A bulky, greasy phenylalanine sits in the middle of this target site, with acidic side chains close by on the same face. It belongs to the RNA polymerase sigma factor SigB from Bacillota, a protein that helps direct RNA polymerase to particular promoters. A binder has to cover that ring and answer the acids around it.

Target, SigB: MSSASNKQLELWRQYTDTKNPAIKEQLIIEYSNIVKYIAGRLSIYFGSNVEYDDLIGYGIFGLIDAIEKFDINKGVKFETYASLRIRGSIIDSIRELDWVPSP

Starting binder, a 78-residue minibinder: QELTEEEREEEEEREIEEAFEKAFIRLALYLYDLMKEAEAKSESASKEDKKRRRKAFKKIFKIYFRKMRKRLKAYLRQ

Predicted starting complex, target first:
Amino acid sequence: MSSASNKQLELWRQYTDTKNPAIKEQLIIEYSNIVKYIAGRLSIYFGSNVEYDDLIGYGIFGLIDAIEKFDINKGVKFETYASLRIRGSIIDSIRELDWVPSP
Amino acid sequence: QELTEEEREEEEEREIEEAFEKAFIRLALYLYDLMKEAEAKSESASKEDKKRRRKAFKKIFKIYFRKMRKRLKAYLRQ
């Protein structure tokens, strides 16, 4: 994962100042590639028992959680924090929702 | 410089995919917010109840996302 772009930094500044829902949506769009990357790797790891599109969905919930809980003043890069939360959300969701095959 | 017909068709597909992605994100935000509202209104805020509620909302989201992706894929293959 690369460091944050100037666009990303400005979106974070605006979101922190206003908590504007439209800015929150833009943040999700800006970081959605992290979700796609992690979901892709986990899709390969878990194999045919999981669907990539499902992992994207689980990951998006994790990303939203990360955006709501992230403290820009803690000195941790958002991408690092978000990656941990997205991966955890996907793995937890697989265990909770798909641990027993059912129609 | 004018776009070729092939380039115009590719741009239109990109625009449709971008619109789908935005709609999907808005759906996810909507469902996430409903989940948070339900958690805030619960008189019994046990960890087990919150986990069960999040699982239910994730199931609903999975169903709608699968339907949206399937319809997008069918549309683009026409």
């Amino acid at each position: 994962m690369s460091s944050a772009s100037n666009k990303q930094l400005e979106l974070w500044r605006q979101y922190t100042d206003t908590k504007n829902p439209a800015i929150k949506e833009q943040l999700i769009i800006e970081y959605s590639n992290i979700v796609k990357y992690i979901a892709g790797r986990l899709s390969i790891y878990f194999g045919s028992n999981v669907e990539y599109d499902d992992l994207i969905g689980y990951g998006i919930f994790g990303l939203i959680d990360a955006i709501e809980k992230f403290d820009i003043n803690k000195g941790v890069k958002f991408e690092t924090y978000a990656s941990l939360r997205i991966r955890g959300s996907i793995i937890d969701s697989i265990r909770e929702l798909d641990w027993v095959p059912s129609p | 410089q004018e776009l070729t017909e092939e380039e115009r068709e590719e741009e239109e597909e990109r625009e449709i995919e971008e619109a789908f992605e935005k709609a999907f994100i808005r759906l996810a935000l909507y469902l996430y917010d409903l989940m948070k509202e339900a958690e805030a209104k619960s008189e019994s805020a046990s960890k087990e109840d919150k986990k069960r509620r999040r699982k239910a909302f994730k199931k609903i989201f999975k169903i709608y996302f699968r339907k949206m992706r399937k319809r997008l894929k069918a549309y683009l293959r026409q």

The phenylalanine is F61 of the target. Near it lay I56, I60 and I64, which are greasy, and D53, D54, D65 and E68, which are acidic. A second greasy patch, I28 and I29, sat beside K24, E25, S32 and K36, and a polar edge was formed by S89, D92, S93 and E96.

The starting binder met this surface with two helices. Helix 1 set F24, I25 and L29 against the isoleucines and placed Y32 over the target's F61, I64, D65 and E68. Its E21 paired with the target's K36. Helix 2 pointed a row of lysines and arginines at the acids.

Nothing here was tested at the bench: the structures and the effects on binding all came from a computer model. Each variant below was compared with the reference, meaning the best design so far.

## Variant 1: E21W and K58Y

Predicted binding was unchanged by this pair of mutations, and the starting design stayed the reference. On helix 1, E21 had made an H-bond to the target's S32 and a salt bridge with K36. W21 instead packed on S32, K36, I56 and I60. On helix 2, K58 had made an H-bond to S93, while Y58 bonded to the backbone of D54 and packed on the target's G57 and Y58. New packing probably made up for the lost polar contacts.

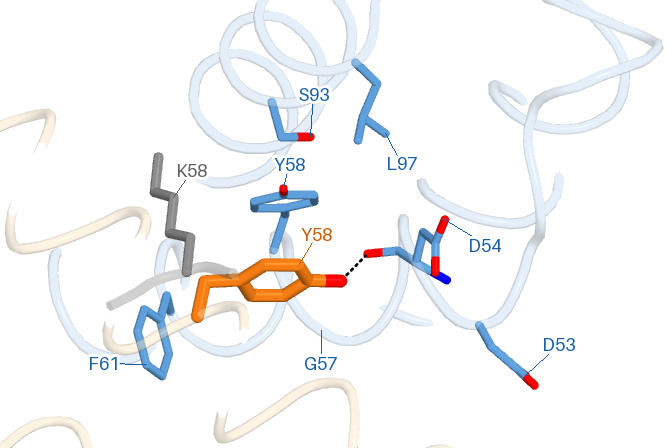
Close-up of K58Y with the target's D53, D54, G57, Y58, F61, S93 and L97; the old side chain is gray, the new one orange and the target blue. Only one of the repeated predictions is pictured each time, with dashes for its possible hydrogen bonds; a bond that most other predictions lack is treated as absent in the text.

## Variant 2: K55A, R69Y and K73H

Together, these three helix 2 mutations were computed to be unfavorable, so the reference stood. K55 had made an H-bond to the backbone of the target's E96 and packed on E96 and L97; A55 kept only the packing on E96. R69 and K73 had both formed salt bridges with D53. Y69 made only slight contact there, and H73 made none that lasted. The likely cost was positive charge removed from beside an acid, though the three mutations were not separated.

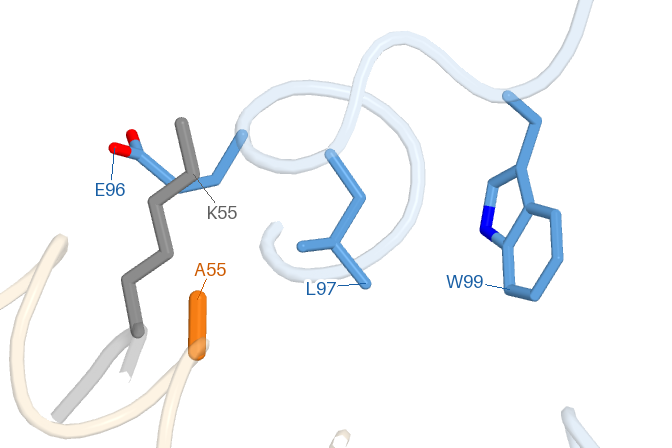
Close-up of K55A with the target's E96, L97 and W99.

## Variant 3: I25V and K58Q

Predicted binding was improved, and this variant became the new reference. V25, on helix 1, packed on the target's I28 and I29 just as I25 had. At position 58, Q58 kept the H-bond to S93, added one to the backbone of the target's Y58, and packed on the target's Y58 and F61. Nearby, the binder's R54 gained an H-bond to S89. An uncharged polar side chain may suit this serine-lined edge, but the pair was tested only together.

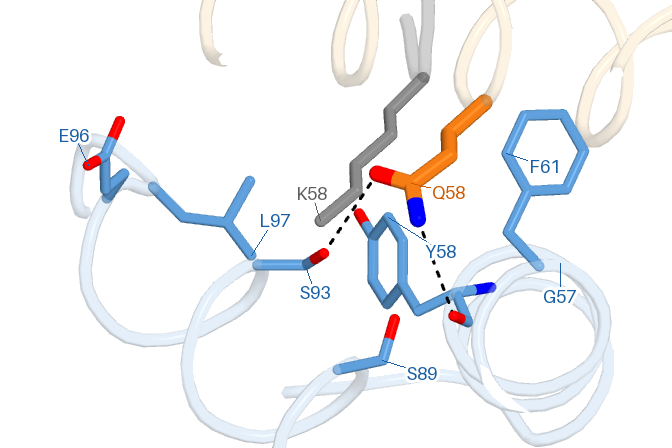
Close-up of K58Q with the target's G57, Y58, F61, S89, S93, E96 and L97.

## Variant 4: R26M, Y32S and K62H

This combination was computed to be strongly unfavorable, and the reference was kept. In the reference, R26 paired with the target's E25 and K62 packed on D54. Y32 covered F61, I64, D65 and E68 and made H-bonds to both of those acids. The model could not place the variant reliably on the target, so no new contacts can be described. Serine is probably too small to replace a tyrosine over F61, but the other two mutations may have contributed.

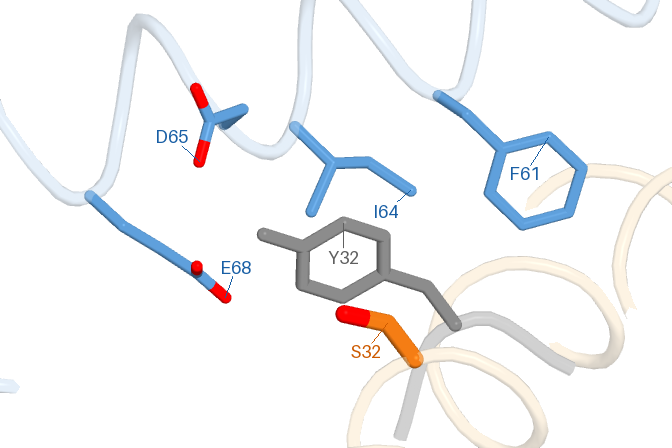
Close-up of Y32S with the target's F61, I64, D65 and E68.

## Variant 5: Y32N and F57I

Predicted binding was greatly reduced, leaving the reference as it was. N32 kept an H-bond to the target's E68 but lost the packing on F61, I64, D65 and E68. On helix 2, F57 had packed on the target's F61, and I57 had no lasting contact. R54 also lost its salt bridge with D65, while the binder's K36 gained one with E68. The simplest inference is that the target's F61 lost two aromatic partners at once.

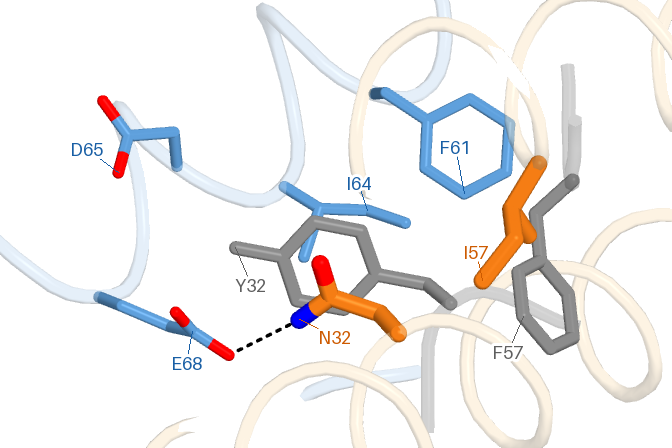
Close-up of Y32N and F57I with the target's F61, I64, D65 and E68.

## Variant 6: E21Y and L29V

These two helix 1 mutations reduced predicted binding, and the reference did not change. Y21 gave up the polar contacts of E21 and packed on the target's S32, K36 and I60. L29 had packed firmly on K24, E25, I28 and I64; V29 only grazed the same four residues. Valine is shorter than leucine and may not have filled the space, although the effect of E21Y was not isolated.

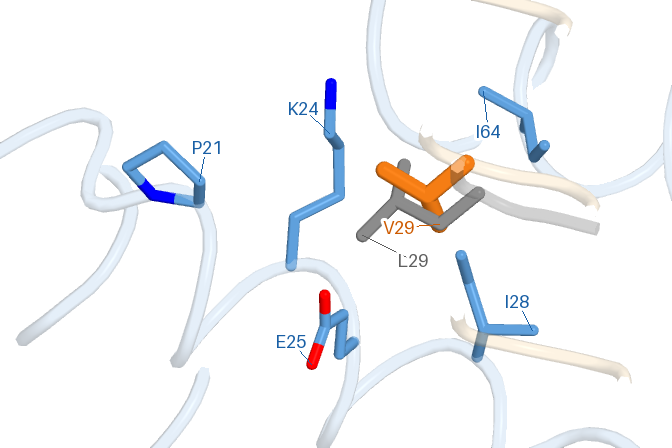
Close-up of L29V with the target's P21, K24, E25, I28 and I64.

## Variant 7: F57Y and F61A

The pair was computed to be favorable, and the variant became the reference. Y57 packed on the target's F61, as F57 had. The binder's own F61 had packed on the target's G57 and I60; A61 made only light contact with G57 and F61. Around it, the binder's L31 now packed on the target's F61, and Q58 gained an H-bond to S89. The smaller alanine may have let its neighbors settle closer, but the contacts do not prove it.

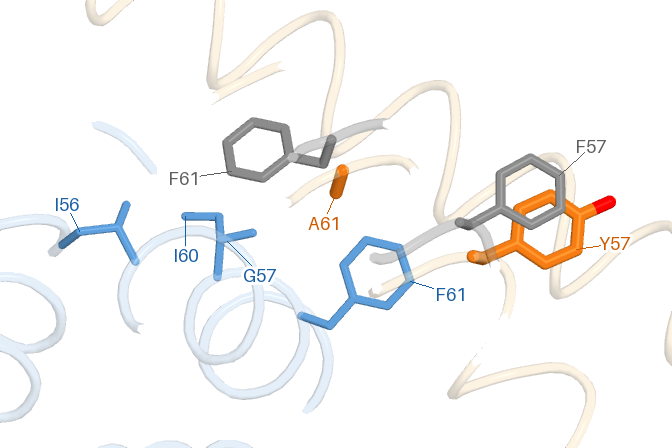
Close-up of F61A and F57Y with the target's I56, G57, I60 and F61.

## Variant 8: V25G, F65S and R69Y

Predicted binding fell sharply with these three mutations, and the reference was retained. V25 had packed on the target's I28 and I29, F65 on D53 and I56, and R69 had both packed on D53 and formed a salt bridge with it. The model gave no trustworthy placement for the variant. Glycine and serine offer little greasy surface, which probably hurt, but the share of each mutation is unknown.

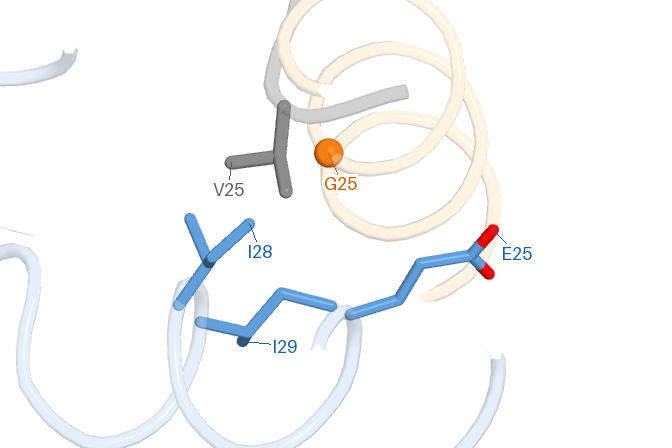
Close-up of V25G with the target's E25, I28 and I29.

## Variant 9: E21A and K62Y

Here predicted binding was reduced, so the reference carried on. A21 had no lasting contact with the target, whereas E21 had bonded to S32 and paired with K36. Y62 packed on the target's D54 and Y58, exactly the residues K62 had touched. Alanine is probably too small and too plain to replace either the charge of E21 or the packing seen with W21. The loss of charge at position 62 remains a possible contributor.

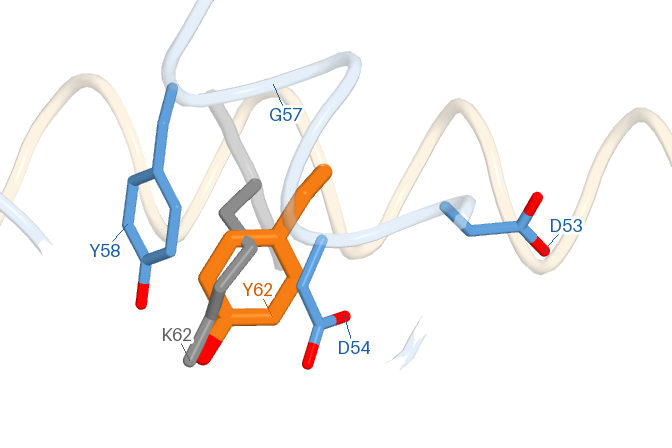
Close-up of K62Y with the target's D53, D54, G57 and Y58.

## Variant 10: Y32D and R54I

These mutations were computed to be strongly unfavorable, and the reference stayed. Y32 had covered the target's F61, I64, D65 and E68, with an H-bond to D65. R54 had packed on F61, formed a salt bridge with D65 and bonded to S89. No dependable pose emerged for the variant. A likely reason is charge: one mutation brought an acid toward acids, and the other removed a positive partner.

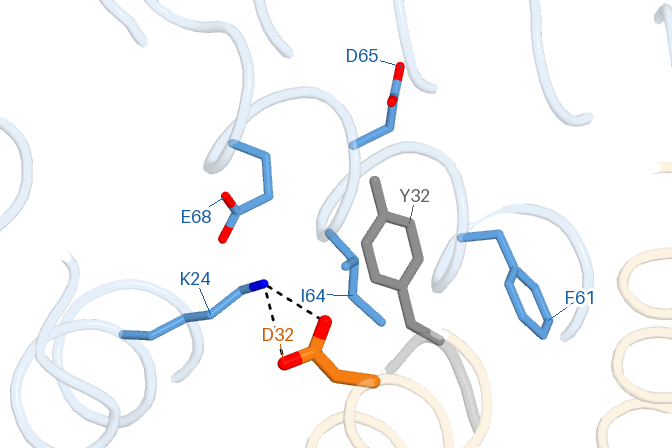
Close-up of Y32D with the target's K24, F61, I64, D65 and E68.

## Variant 11: Y32W, K55L and K62S

Predicted binding was improved by this trio, which became the reference. W32 packed on the same four target residues as Y32, F61, I64, D65 and E68, and its H-bond went to E68 instead of D65. L55 kept the packing of K55 on D92, S93 and E96. S62 packed on D54, G57 and Y58 of the target, adding G57 to what K62 had touched. The larger aromatic surface of tryptophan plausibly suited F61, though all three mutations came together.

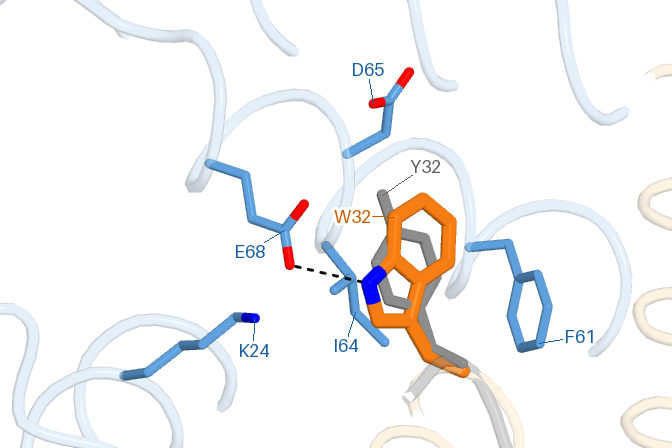
Close-up of Y32W with the target's K24, F61, I64, D65 and E68.

## Variant 12: E21T, K59L and K70P

The result was a reduction in predicted binding, and the reference held. T21 made an H-bond to the target's K36 but lost the salt bridge with it and the H-bond to S32. L59 packed on the target's Y58, which K59 had only brushed. Position 70 had no lasting contact before or after. Threonine's lack of charge opposite K36 may explain part of the loss; the contacts cannot settle the effect of the proline.

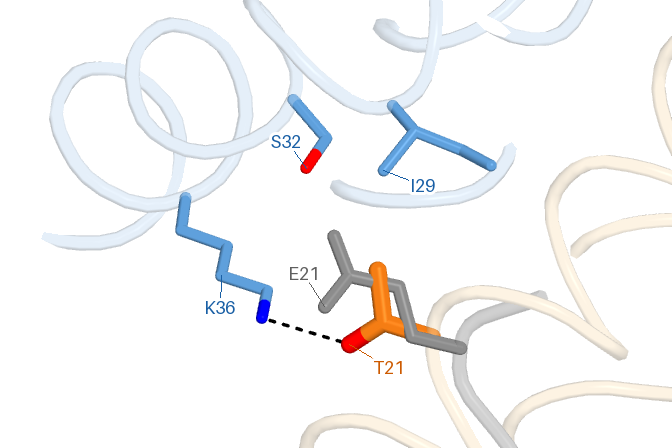
Close-up of E21T with the target's I29, S32 and K36.

## Variant 13: L31I, Y57D and R66L

Predicted binding was greatly reduced, and the reference remained in place. L31 and Y57 had both packed on the target's F61. I31 touched it only lightly, and D57 had no steady contact with the target. R66 had formed a salt bridge with D54, while L66 packed on D53 instead. Weaker cover over F61 is the likeliest reason, but a lost salt bridge came with it.

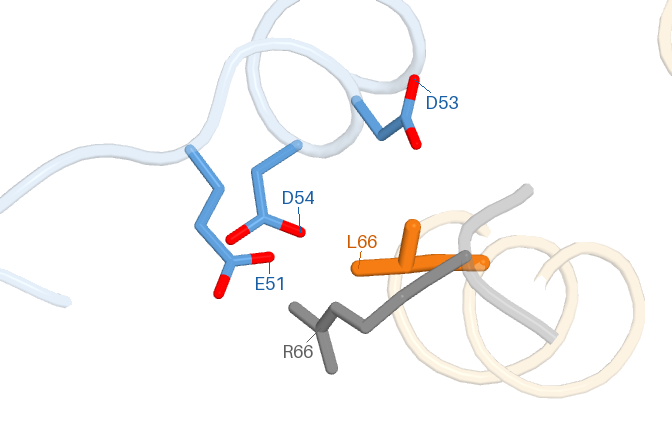
Close-up of R66L with the target's E51, D53 and D54.

## Variant 14: E18R and K22R

Both helix 1 mutations together left predicted binding unchanged, and the reference was not replaced. R22 packed on the target's I29 as K22 had. Position 18 made no steady contact with either side chain. The result fits a like-for-like swap at one position and a residue away from the interface at the other.

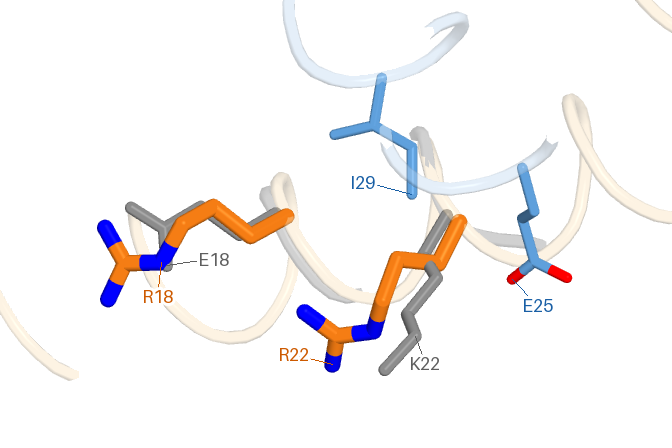
Close-up of K22R and E18R with the target's E25 and I29.

## Variant 15: K22R, F65Y and R66K

No change in predicted binding was seen, so the reference stayed. R22 again packed on the target's I29, and Y65 packed on D53 and I56 just as F65 had. K66 kept the salt bridge with D54, added one with E51, and packed on D53 and D54. Elsewhere, R69 lost its salt bridge with D53. Keeping a positive charge at position 66 probably kept the balance.

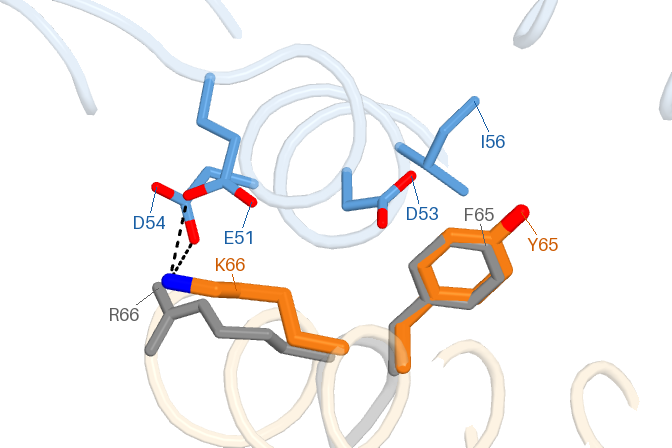
Close-up of R66K and F65Y with the target's E51, D53, D54 and I56.

## Variant 16: A28L and L55P

This pair was computed to be strongly unfavorable, and the reference was kept. L28 packed on the target's I60 and also on F61, where A28 had reached only I60. P55 kept S93 and E96, lost D92 and gained L97. Farther away, V25 lost I29 and L31 lost F61. Proline fits poorly inside a helix and may have disturbed helix 2, although A28L was not tested alone.

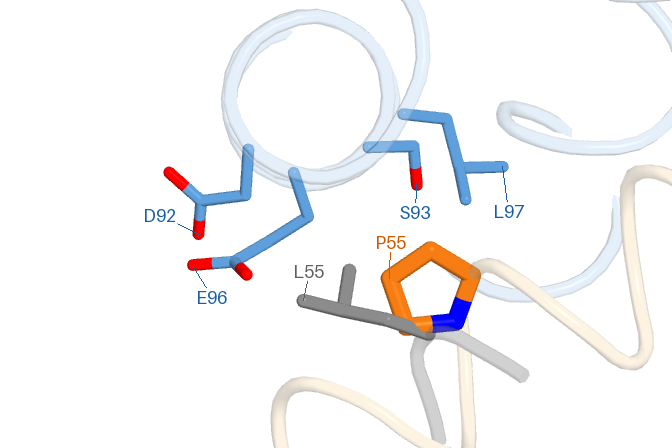
Close-up of L55P with the target's D92, S93, E96 and L97.

## Variant 17: W32N and M68L

Predicted binding was much reduced, and the reference did not move. W32 had packed on the target's F61, I64, D65 and E68 and bonded to E68; N32 packed on I64 alone. R54 also lost its contacts with D65, and L31 lost F61. Position 68 touched nothing steadily before or after. The loss therefore most likely came from replacing a large aromatic side chain with a small polar one.

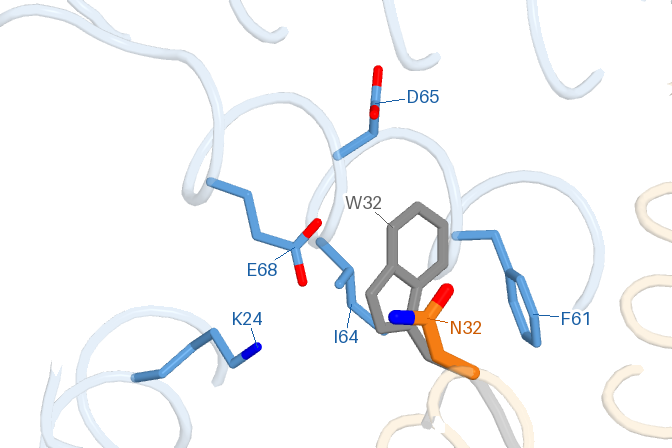
Close-up of W32N with the target's K24, F61, I64, D65 and E68.

## Variant 18: E21Y and W32D

The two mutations were computed to be strongly unfavorable, so the reference stood. Y21 packed on the target's S32, K36, I56 and I60 in place of E21's polar contacts. D32 lost all the packing of W32 and sat near E68, which has the same charge. That repulsion, beside an uncovered F61, is a reasonable explanation, and the added packing at position 21 did not offset it.

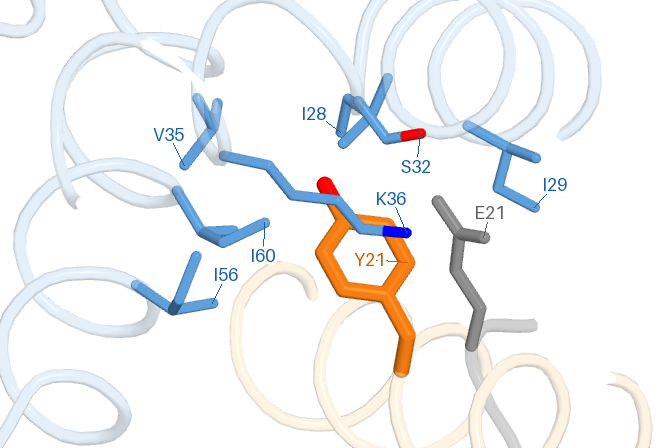
Close-up of E21Y with the target's I28, I29, S32, V35, K36, I56 and I60.

## Variant 19: F65Y, R66K and K73E

Predicted binding was unchanged, and the reference was carried through. Y65 held D53 and I56, and K66 again formed salt bridges with the target's E51 and D54. Position 73 had no steady contact in the reference, and E73 made none. S62 gained an H-bond to D54, while E21 lost its H-bond to S32 and R69 its salt bridge with D53. These small gains and losses probably canceled.

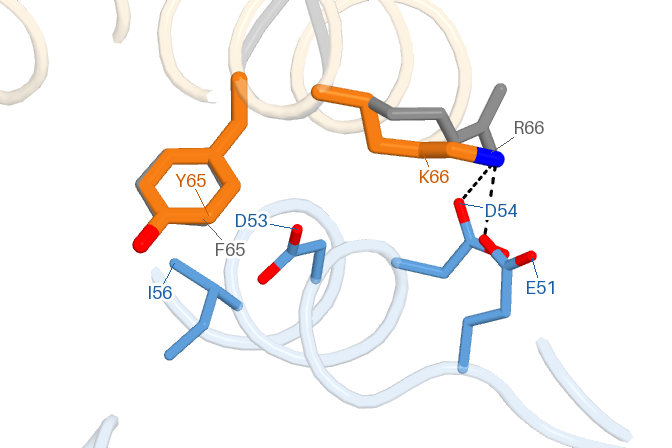
Close-up of R66K and F65Y with the target's E51, D53, D54 and I56.

## The final design

The best design overall was the one from variant 11. It carried I25V, Y32W, K55L, F57Y, K58Q, F61A and K62S, and its predicted binding was much better than that of the starting binder.

Final binder: QELTEEEREEEEEREIEEAFEKAFVRLALYLWDLMKEAEAKSESASKEDKKRRRLAYQKIASIYFRKMRKRLKAYLRQ

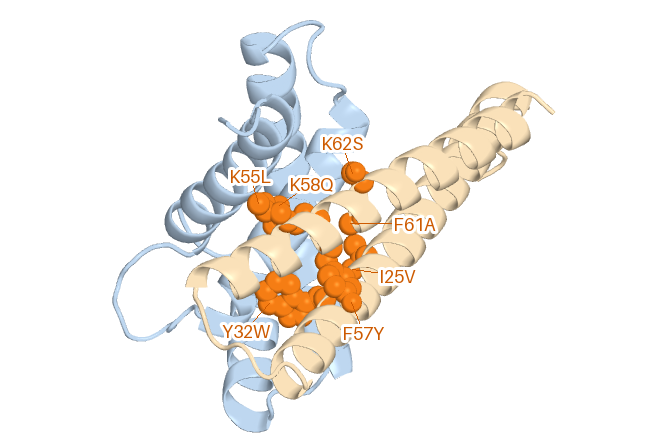
The whole final complex, with the target in pale blue, the binder in pale orange and the side chains that differ from the start as orange spheres.

## What this target wants from a binder

The predictions favored, above all, a large aromatic side chain at position 32, over the target's F61 and I64. Tyrosine served and tryptophan was in the best design, while every variant with serine, asparagine or aspartate there fell sharply. Position 57 also favored an aromatic ring against F61; isoleucine and aspartate appeared only in strongly reduced variants, always with other mutations.

The isoleucine patch favored greasy side chains at positions 25 and 29, with valine accepted at 25 but doubtful at 29. Position 65 accepted phenylalanine or tyrosine. At position 21, glutamate facing K36 was the safest choice: tryptophan was tolerated once, but alanine, threonine and tyrosine appeared only in losing combinations.

Along helix 2, positive charge suited the acids. Arginine or lysine worked at position 66, and arginine at 54 paired with D65. Arginine at 69 was also favored, though less certainly, since its salt bridge vanished twice without a predicted cost. Not every position needed charge: glutamine at 58, leucine at 55, alanine at 61 and serine at 62 were all in the best design.

The things to avoid were acids facing D65 and E68, small side chains over F61 and, more tentatively, proline within helix 2.